The target is a polyketide cyclase from Alteromonadales.

Target sequence: MNVHNKLTINSPVEQVWKIIAEDFANAYKWMSGVVHSYEINHGLKGETPVAGRVCNLESHENPFHAVENILRYDEAEHTLVFEVIPVKERGPKLPIVKNKVTIKLTQAKDGSTQIHWHSHVTLKLVGKLLYPVLKLGLYKAFSNILQDLKVFVETGYPSKRKISSDKKLLNAAV

Starting minibinder sequence: SGIKIEIRSYVTEDNTLLIKVHLKGRTKKEKEEAEELGKKIAEEARKLGFKVKVMYFISEDGERLFVDVTMAKKLN

Predicted complex (target, then binder):
């Protein structure tokens, strides 16, 4: 399954690259649905800032996280490739095996940045059966991630969606 | 030595103060300190009228403990 998204961010390419690539492990600061994130440095190769990240998508009561390893880090071309392996220890099986993300940034003459997102998603059998619905859902999810990034880069503040997501954590029992 | 602490705060358009505190511990002593500090922060925040949630995360290799204290209060 291939999903493409693009977006214009009204900021210089180096500012976008700082957040999406240099600060790779800091997704919890801006990405809706990411409760916490931290760096992976085990097996670090080359001159990447980190080897990868772990993004926690749920609280410890219902552990759901993604292990995200950097496969390519090209600062000159502003190209980042990483592979997302979701891990859910409880509940129903996930419909996907992995998601290989390619992000490319290009700087326009007006000083803005165009971001291109490509996901190559490897599906389990149940995901293949749900293909049209899953593709629409993933398209929307990746579009929301790009919008969260745009707001954070342009304003220095998390999006309304990210703030709402963090506020929802308070609805669980103490 | 010592636990690592990060604090982030936001005021929303509806005048809600949202604060997130992230604590990180690696050694046994640091993990115990992070848990205790997280509980103390939550207790003080509740006295000040915040809604509070404390969450714990353990790294994949089991070596690090993260404590997230999320708190929010509507301002007048």
């Amino acid at each position: 399954m291939n999903v493409h998204n693009k977006l214009t961010i009204n900021s210089p390419v180096e500012q976008v690259w700082k957040i999406i690539a240099e600060d790779f492990a800091n997704a919890y600061k801006w990405m809706s649905g990411v409760v916490h994130s931290y760096e992976i440095n085990h097996g670090l190769k080359g001159e990447t800032p980190v080897a990868g990240r772990v993004c926690n998508l749920e609280s410890h009561e219902n552990p759901f996280h993604a292990v995200e390893n950097i496969l390519r880090y090209d600062e000159a071309e502003h190209t980042l490739v990483f592979e997302v392996i979701p891990v859910k220890e409880r509940g129903p099986k996930l419909p996907i095996v992995k998601n290989k993300v390619t992000i490319k940034l290009t700087q326009a003459k007006d000083g803005s940045t165009q971001i291109h997102w490509h996901s190559h998603v490897t599906l389990k059998l149940v995901g293949k059966l749900l293909y049209p619905v899953l593709k629409l859902g993933l398209y929307k999810a990746f579009s929301n991630i790009l919008q969260d990034l745009k707001v954070f880069v342009e304003t220095g503040y998390p999006s309304k969606r990210k703030i709402s997501s963090d506020k929802k954590l308070l609805n669980a029992a103490v | 030595s010592g636990i690592k602490i990060e604090i982030r705060s936001y005021v929303t358009e509806d005048n809600t103060l949202l604060i997130k505190v992230h604590l990180k511990g690696r050694t046994k002593k640091e993990k115990e300190e992070a848990e205790e500090l997280g509980k103390k922060i939550a207790e003080e925040a509740r006295k000040l009228g915040f809604k509070v949630k404390v969450m714990y995360f353990i790294s994949e290799d089991g070596e690090r403990l993260f404590v997230d204290v999320t708190m929010a209060k509507k301002l007048n």

Every structure and binding outcome here comes from computation rather than experiment.

Can you tell me whether R8→F/T70→L leaves the binder gripping the target better or worse than the starting design? Better, by prediction. On the binder's first strand, R8 lies against target Y28 and K29, whereas F8 only grazes K29 and P158. On the fourth strand, L70 keeps threonine's contact with target L170 and adds L169. Binder K20 also gains a salt bridge to target D166. Leucine plausibly suits the greasy helical patch, and removing arginine may ease repulsion from target K29, but neither edit is tested alone. Both enter the running best.

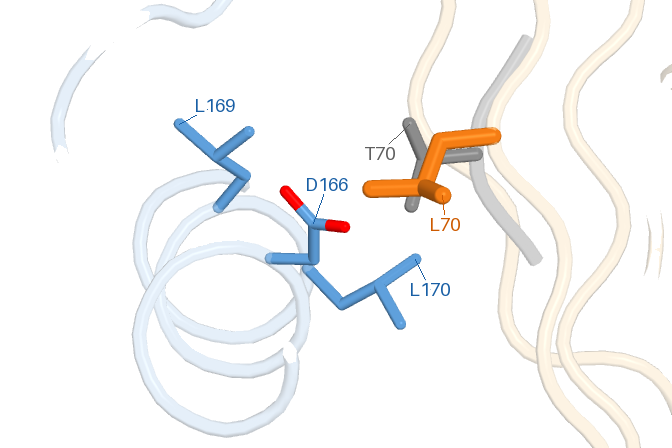
T70→L beside target D166, L169 and L170, with the old side chain gray, the new one orange and target residues blue. These views use one predicted model apiece and draw its polar contacts as dashes; a bond that most other predictions lack is treated as absent in the text.

Does the H22→F/Y56→R variant outperform the running best at binding? No, they are predicted to perform alike. At binder position 22, on the second strand, one ring replaces another against target Y28. Position 56, on the third strand, has no lasting target contact as either tyrosine or arginine. The interface changes little, and neither edit is kept.

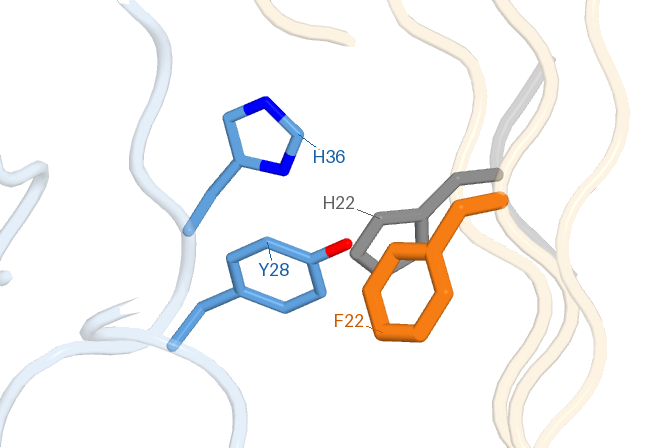
H22→F with target Y28 and H36.

Would swapping the running best for the K51→Q variant improve our design? No, it is a lateral change in the model. Lysine at this third-strand position rests against target L170 and hydrogen-bonds to N171. Glutamine does both and adds a hydrogen bond to the L170 backbone. That bond may merely replace one with water, which would explain the lack of gain. K51 stays.

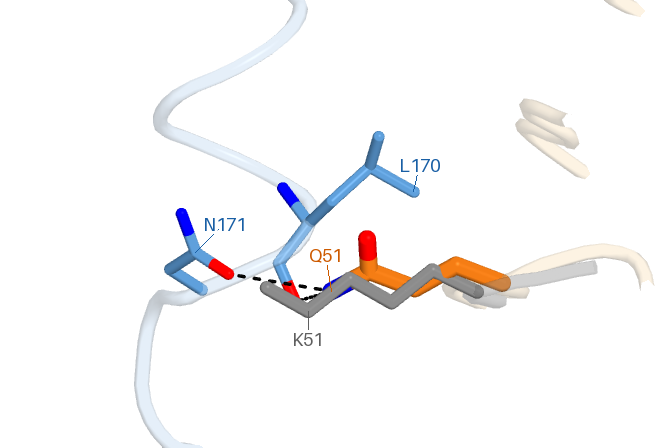
K51→Q with target L170 and N171.

Does K53→Y/M55→L weaken predicted binding? Yes, it does. Both edits sit on the third strand. Binder K53 touches target L170, and tyrosine spreads further, onto L169 and A173. Binder M55 reaches target V35, S59 and L169, while leucine keeps V35 and exchanges the others for E58. The shorter, branched leucine may fit less well than flexible methionine, though the bulky tyrosine could also be responsible. The pair is dropped.

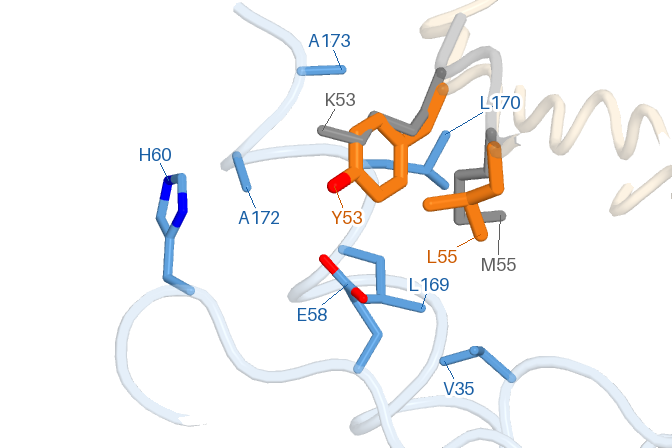
K53→Y/M55→L among target V35, E58, L169, L170 and A173.

Does R64→L/D68→T leave the binder's affinity intact? No, predicted affinity drops. From a binder loop, R64 leans on target Y38, hydrogen-bonds to the backbone of E39 and forms a salt bridge with its side chain. Leucine keeps none of this. On the fourth strand, D68 hydrogen-bonds to target H36, which threonine scarcely reaches. Losing these well-matched polar partners is the likely cost, although we cannot divide it between the edits. R64 and D68 stay.

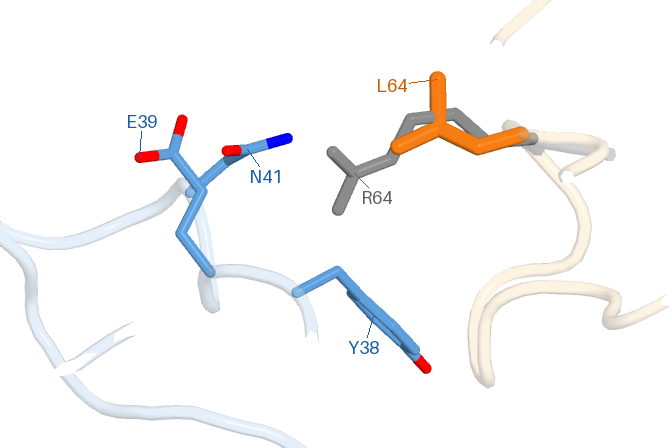
R64→L with target Y38, E39 and N41.

Does K53→N leave binding better or worse than in the running best? Neither; computed binding looks about equal. The binder's lysine rests on target L170, while asparagine instead touches A173 and hydrogen-bonds to the backbone of L169. These seem to be equivalent ways of meeting the end of the target helix, and the edit is not adopted.

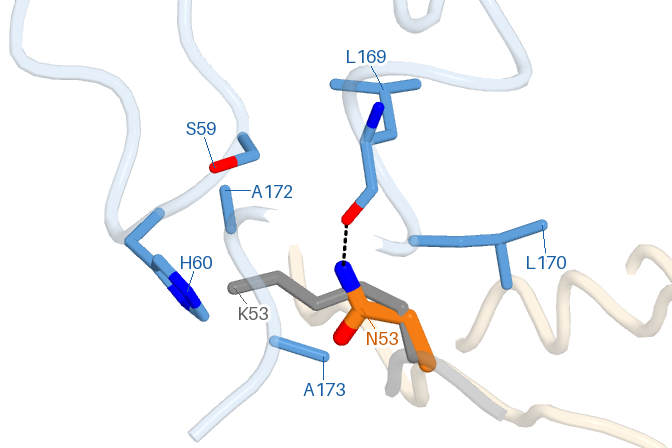
K53→N near target L169, L170, A172 and A173.

Does the V54→H variant outperform the running best? No, it is predicted to underperform by a wide margin. Binder V54, on the third strand, makes no stable contact with the target, yet with histidine there the complex cannot be placed reliably. Contacts therefore offer no explanation. Strand side chains alternate sides, and binder residues 53 and 55 face the target, so V54 probably points into the binder's core, where a larger polar ring could disrupt the fold. Valine stays.

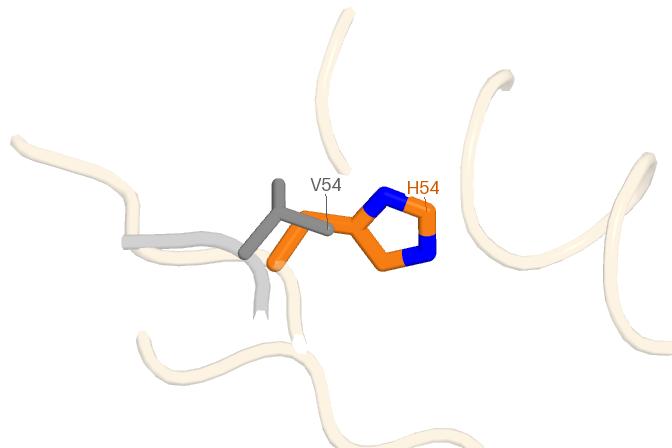
V54→H, with no target residue near enough to be drawn.

Would trading the running best for the L18→W variant improve binding? Yes, a large predicted improvement. On the second strand, leucine touches only target K167, whereas tryptophan lies along the helix against I163, D166, K167 and L170. Its broad ring plausibly covers both the hydrophobic residues and the carbon stems of the charged ones. Elsewhere, binder F8 gains target F152 and binder K20 gains target Y28. The advance comes even though binder E13 and D14 lose their salt bridges to target K160 and K167. W18 is carried forward.

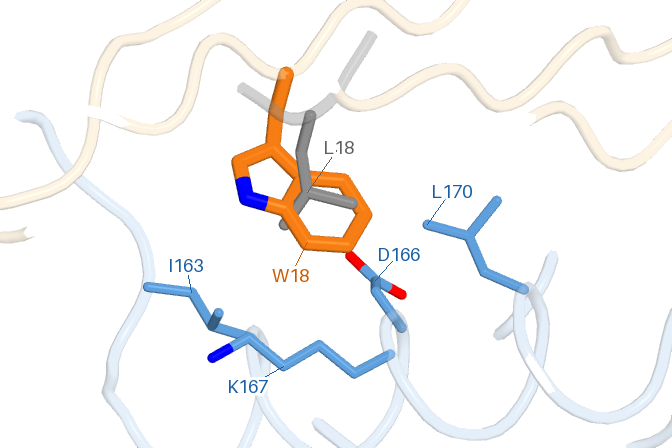
L18→W with target I163, D166, K167 and L170.

Does V11→I/K53→R weaken binding? No, modelled binding looks unaffected. Binder position 11, on the first strand, only brushes target Y157 with either side chain. At position 53, arginine keeps target A173 and gives up L170 for a salt bridge to E61 and a hydrogen bond to the L169 backbone. The new polar links may simply offset the lost packing. Neither edit is kept.

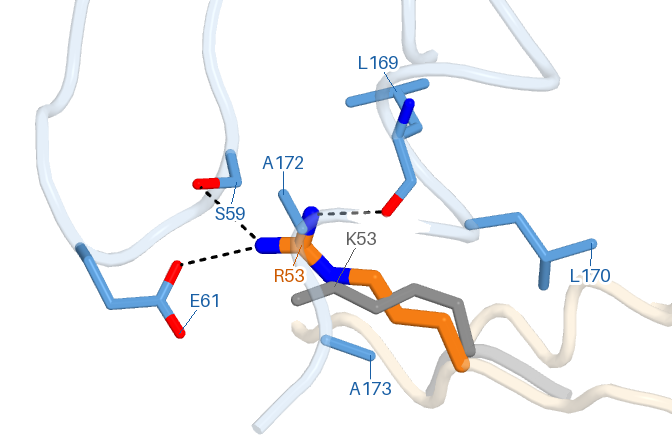
K53→R among target E61, L169, L170 and A173.

Does H22→I leave affinity intact? Yes, predicted affinity is about the same. Isoleucine sits against target Y28 and H36 just as histidine does, suggesting that this spot does not require a ring. Nearby, binder K20 gains a hydrogen bond to the backbone of target V35, leaving behind both a salt bridge with D166 and the like charge of K162. The running best is unchanged.

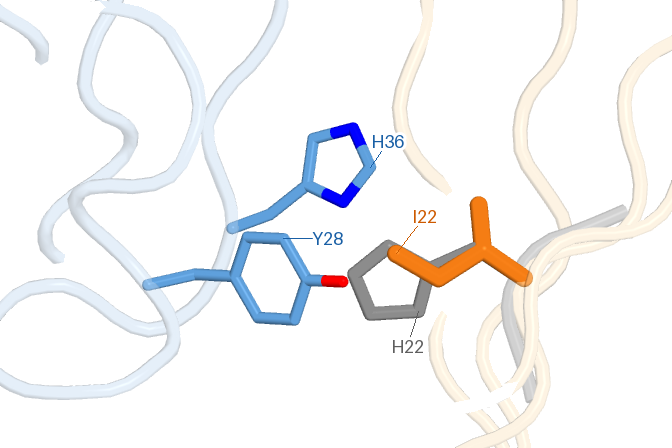
H22→I with target Y28 and H36.

Can you tell me whether F8→Q/K51→M makes binding better or worse than in the running best? Worse, according to the prediction. Binder F8 contacts target K29 and F152; glutamine stays on K29 and bonds to its backbone, but loses the aromatic partner. Methionine at binder position 51 keeps target L170 but lacks lysine's hydrogen bond to N171. Either loss could matter, and the return of the salt bridges from binder E13 and D14 does not make up the difference. Both edits are discarded.

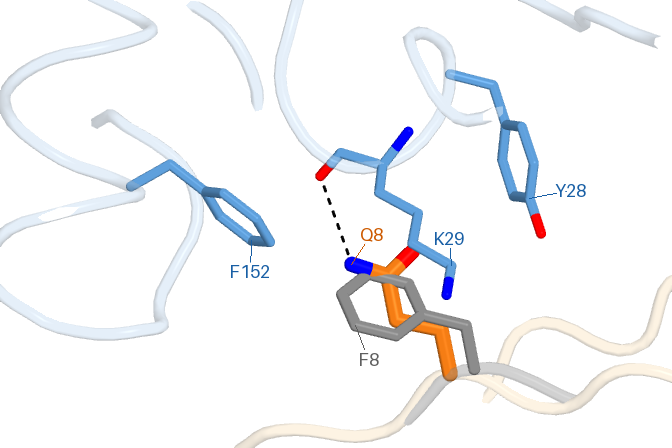
F8→Q with target Y28, K29 and F152.

Does the I58→Y/F66→D variant outperform the running best? No, it underperforms in the model. Binder position 58, on the third strand, skims target Y38 before and after. On the fourth strand, F66 covers target H36 and Y38, while aspartate hydrogen-bonds to H36 and lets go of Y38. Binder R64 also loses its bond to the backbone of target E39. The missing aromatic surface seems the likelier cause, though the edits are not separated. Neither goes forward.

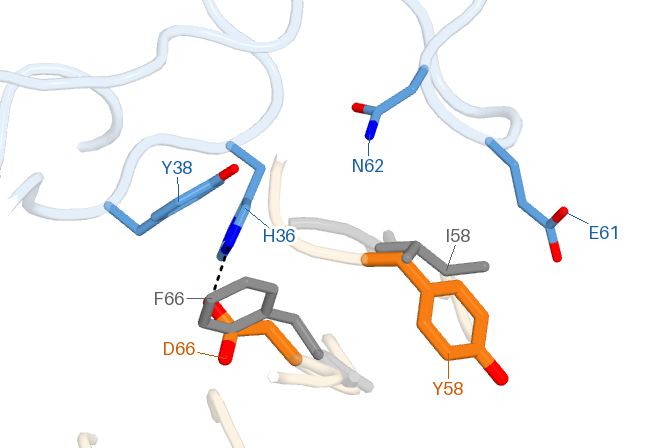
I58→Y/F66→D with target H36, Y38, E61 and N62.

Would swapping the running best for the V52→R/M55→R variant improve our design? No, it is a large predicted setback. Binder position 52, on the third strand, hardly meets the target in either form. At 55, methionine's packing against target V35 and S59 gives way to a hydrogen bond with the V35 backbone. Binder K20 and K53 also slip off target Y28 and L170, respectively. Charge may be unwelcome beside target V35, or R52 may disturb the binder's fold; this trial cannot say which. The running best stands.

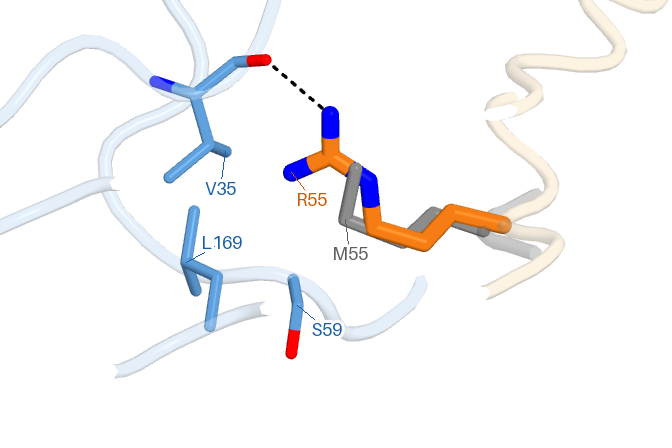
M55→R with target V35, S59 and L169.

Does S9→K/H22→I weaken binding? No, it is predicted to strengthen it. Binder I22 again takes over histidine's contacts with target Y28 and H36, and binder K20 again shifts to the backbone of target V35. Since H22→I alone makes no clear difference, the gain points to S9→K, by itself or in combination. Yet this first-strand position holds no contact with the target as serine or lysine. The effect may be indirect, since binder F8 now reaches target P158 and binder M55 trades target S59 for L169. Both edits are carried forward.

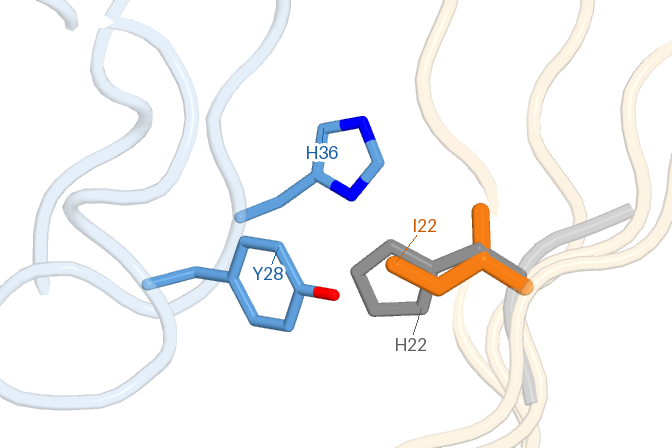
H22→I beside target Y28 and H36.

Does E6→D/K53→R leave the binder's affinity intact? Yes, computed affinity holds steady. On the first strand, E6 touches and hydrogen-bonds to target Y28, and the shorter aspartate falls out of contact. Arginine at binder position 53 keeps target L170, adds packing against L169 and V174, and moves its backbone hydrogen bond from V174 to L169. The changes may each be small, or they may cancel. Neither is kept.

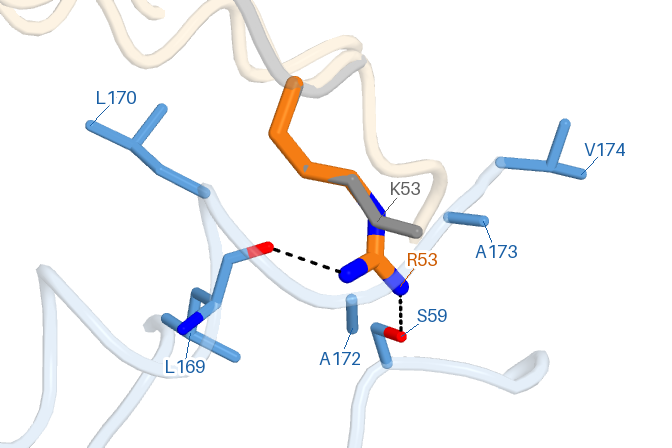
K53→R among target L169, L170, A173 and V174.

The best design overall carries R8→F/S9→K/L18→W/H22→I/T70→L. It is predicted to bind far better than the start, with a confidently modelled interface.

Final sequence: SGIKIEIFKYVTEDNTLWIKVILKGRTKKEKEEAEELGKKIAEEARKLGFKVKVMYFISEDGERLFVDVLMAKKLN

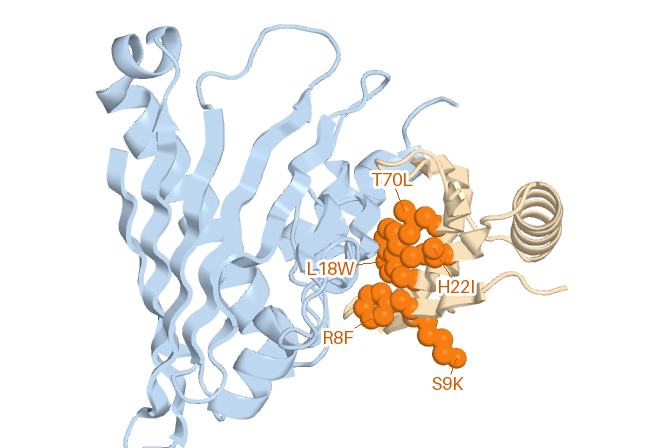
The whole final complex, with the target pale blue, the binder pale orange and the side chains that differ from the start as orange spheres.

So what does this target want from a binder? The predictions favor broad hydrophobic cover of the target helix from I163 to L170. Tryptophan at binder position 18 has the clearest support, with L70 alongside it. Paired edits also suggest keeping an aromatic ring at binder position 8 for target F152 and P158, another at 66 for target H36 and Y38, and flexible methionine at 55 between target V35 and L169. They likewise support binder R64 and D68 as polar partners for target E39 and H36.

Binder position 22 accepts a ring or a branched hydrophobic side chain, and the favored design pairs isoleucine there with lysine at 9. Positions 51 and 53 tolerate polar alternatives. The predictions argue against histidine at binder position 54, against arginines at 52 and 55 together, and against giving up hydrophobic packing merely to add a hydrogen bond or salt bridge.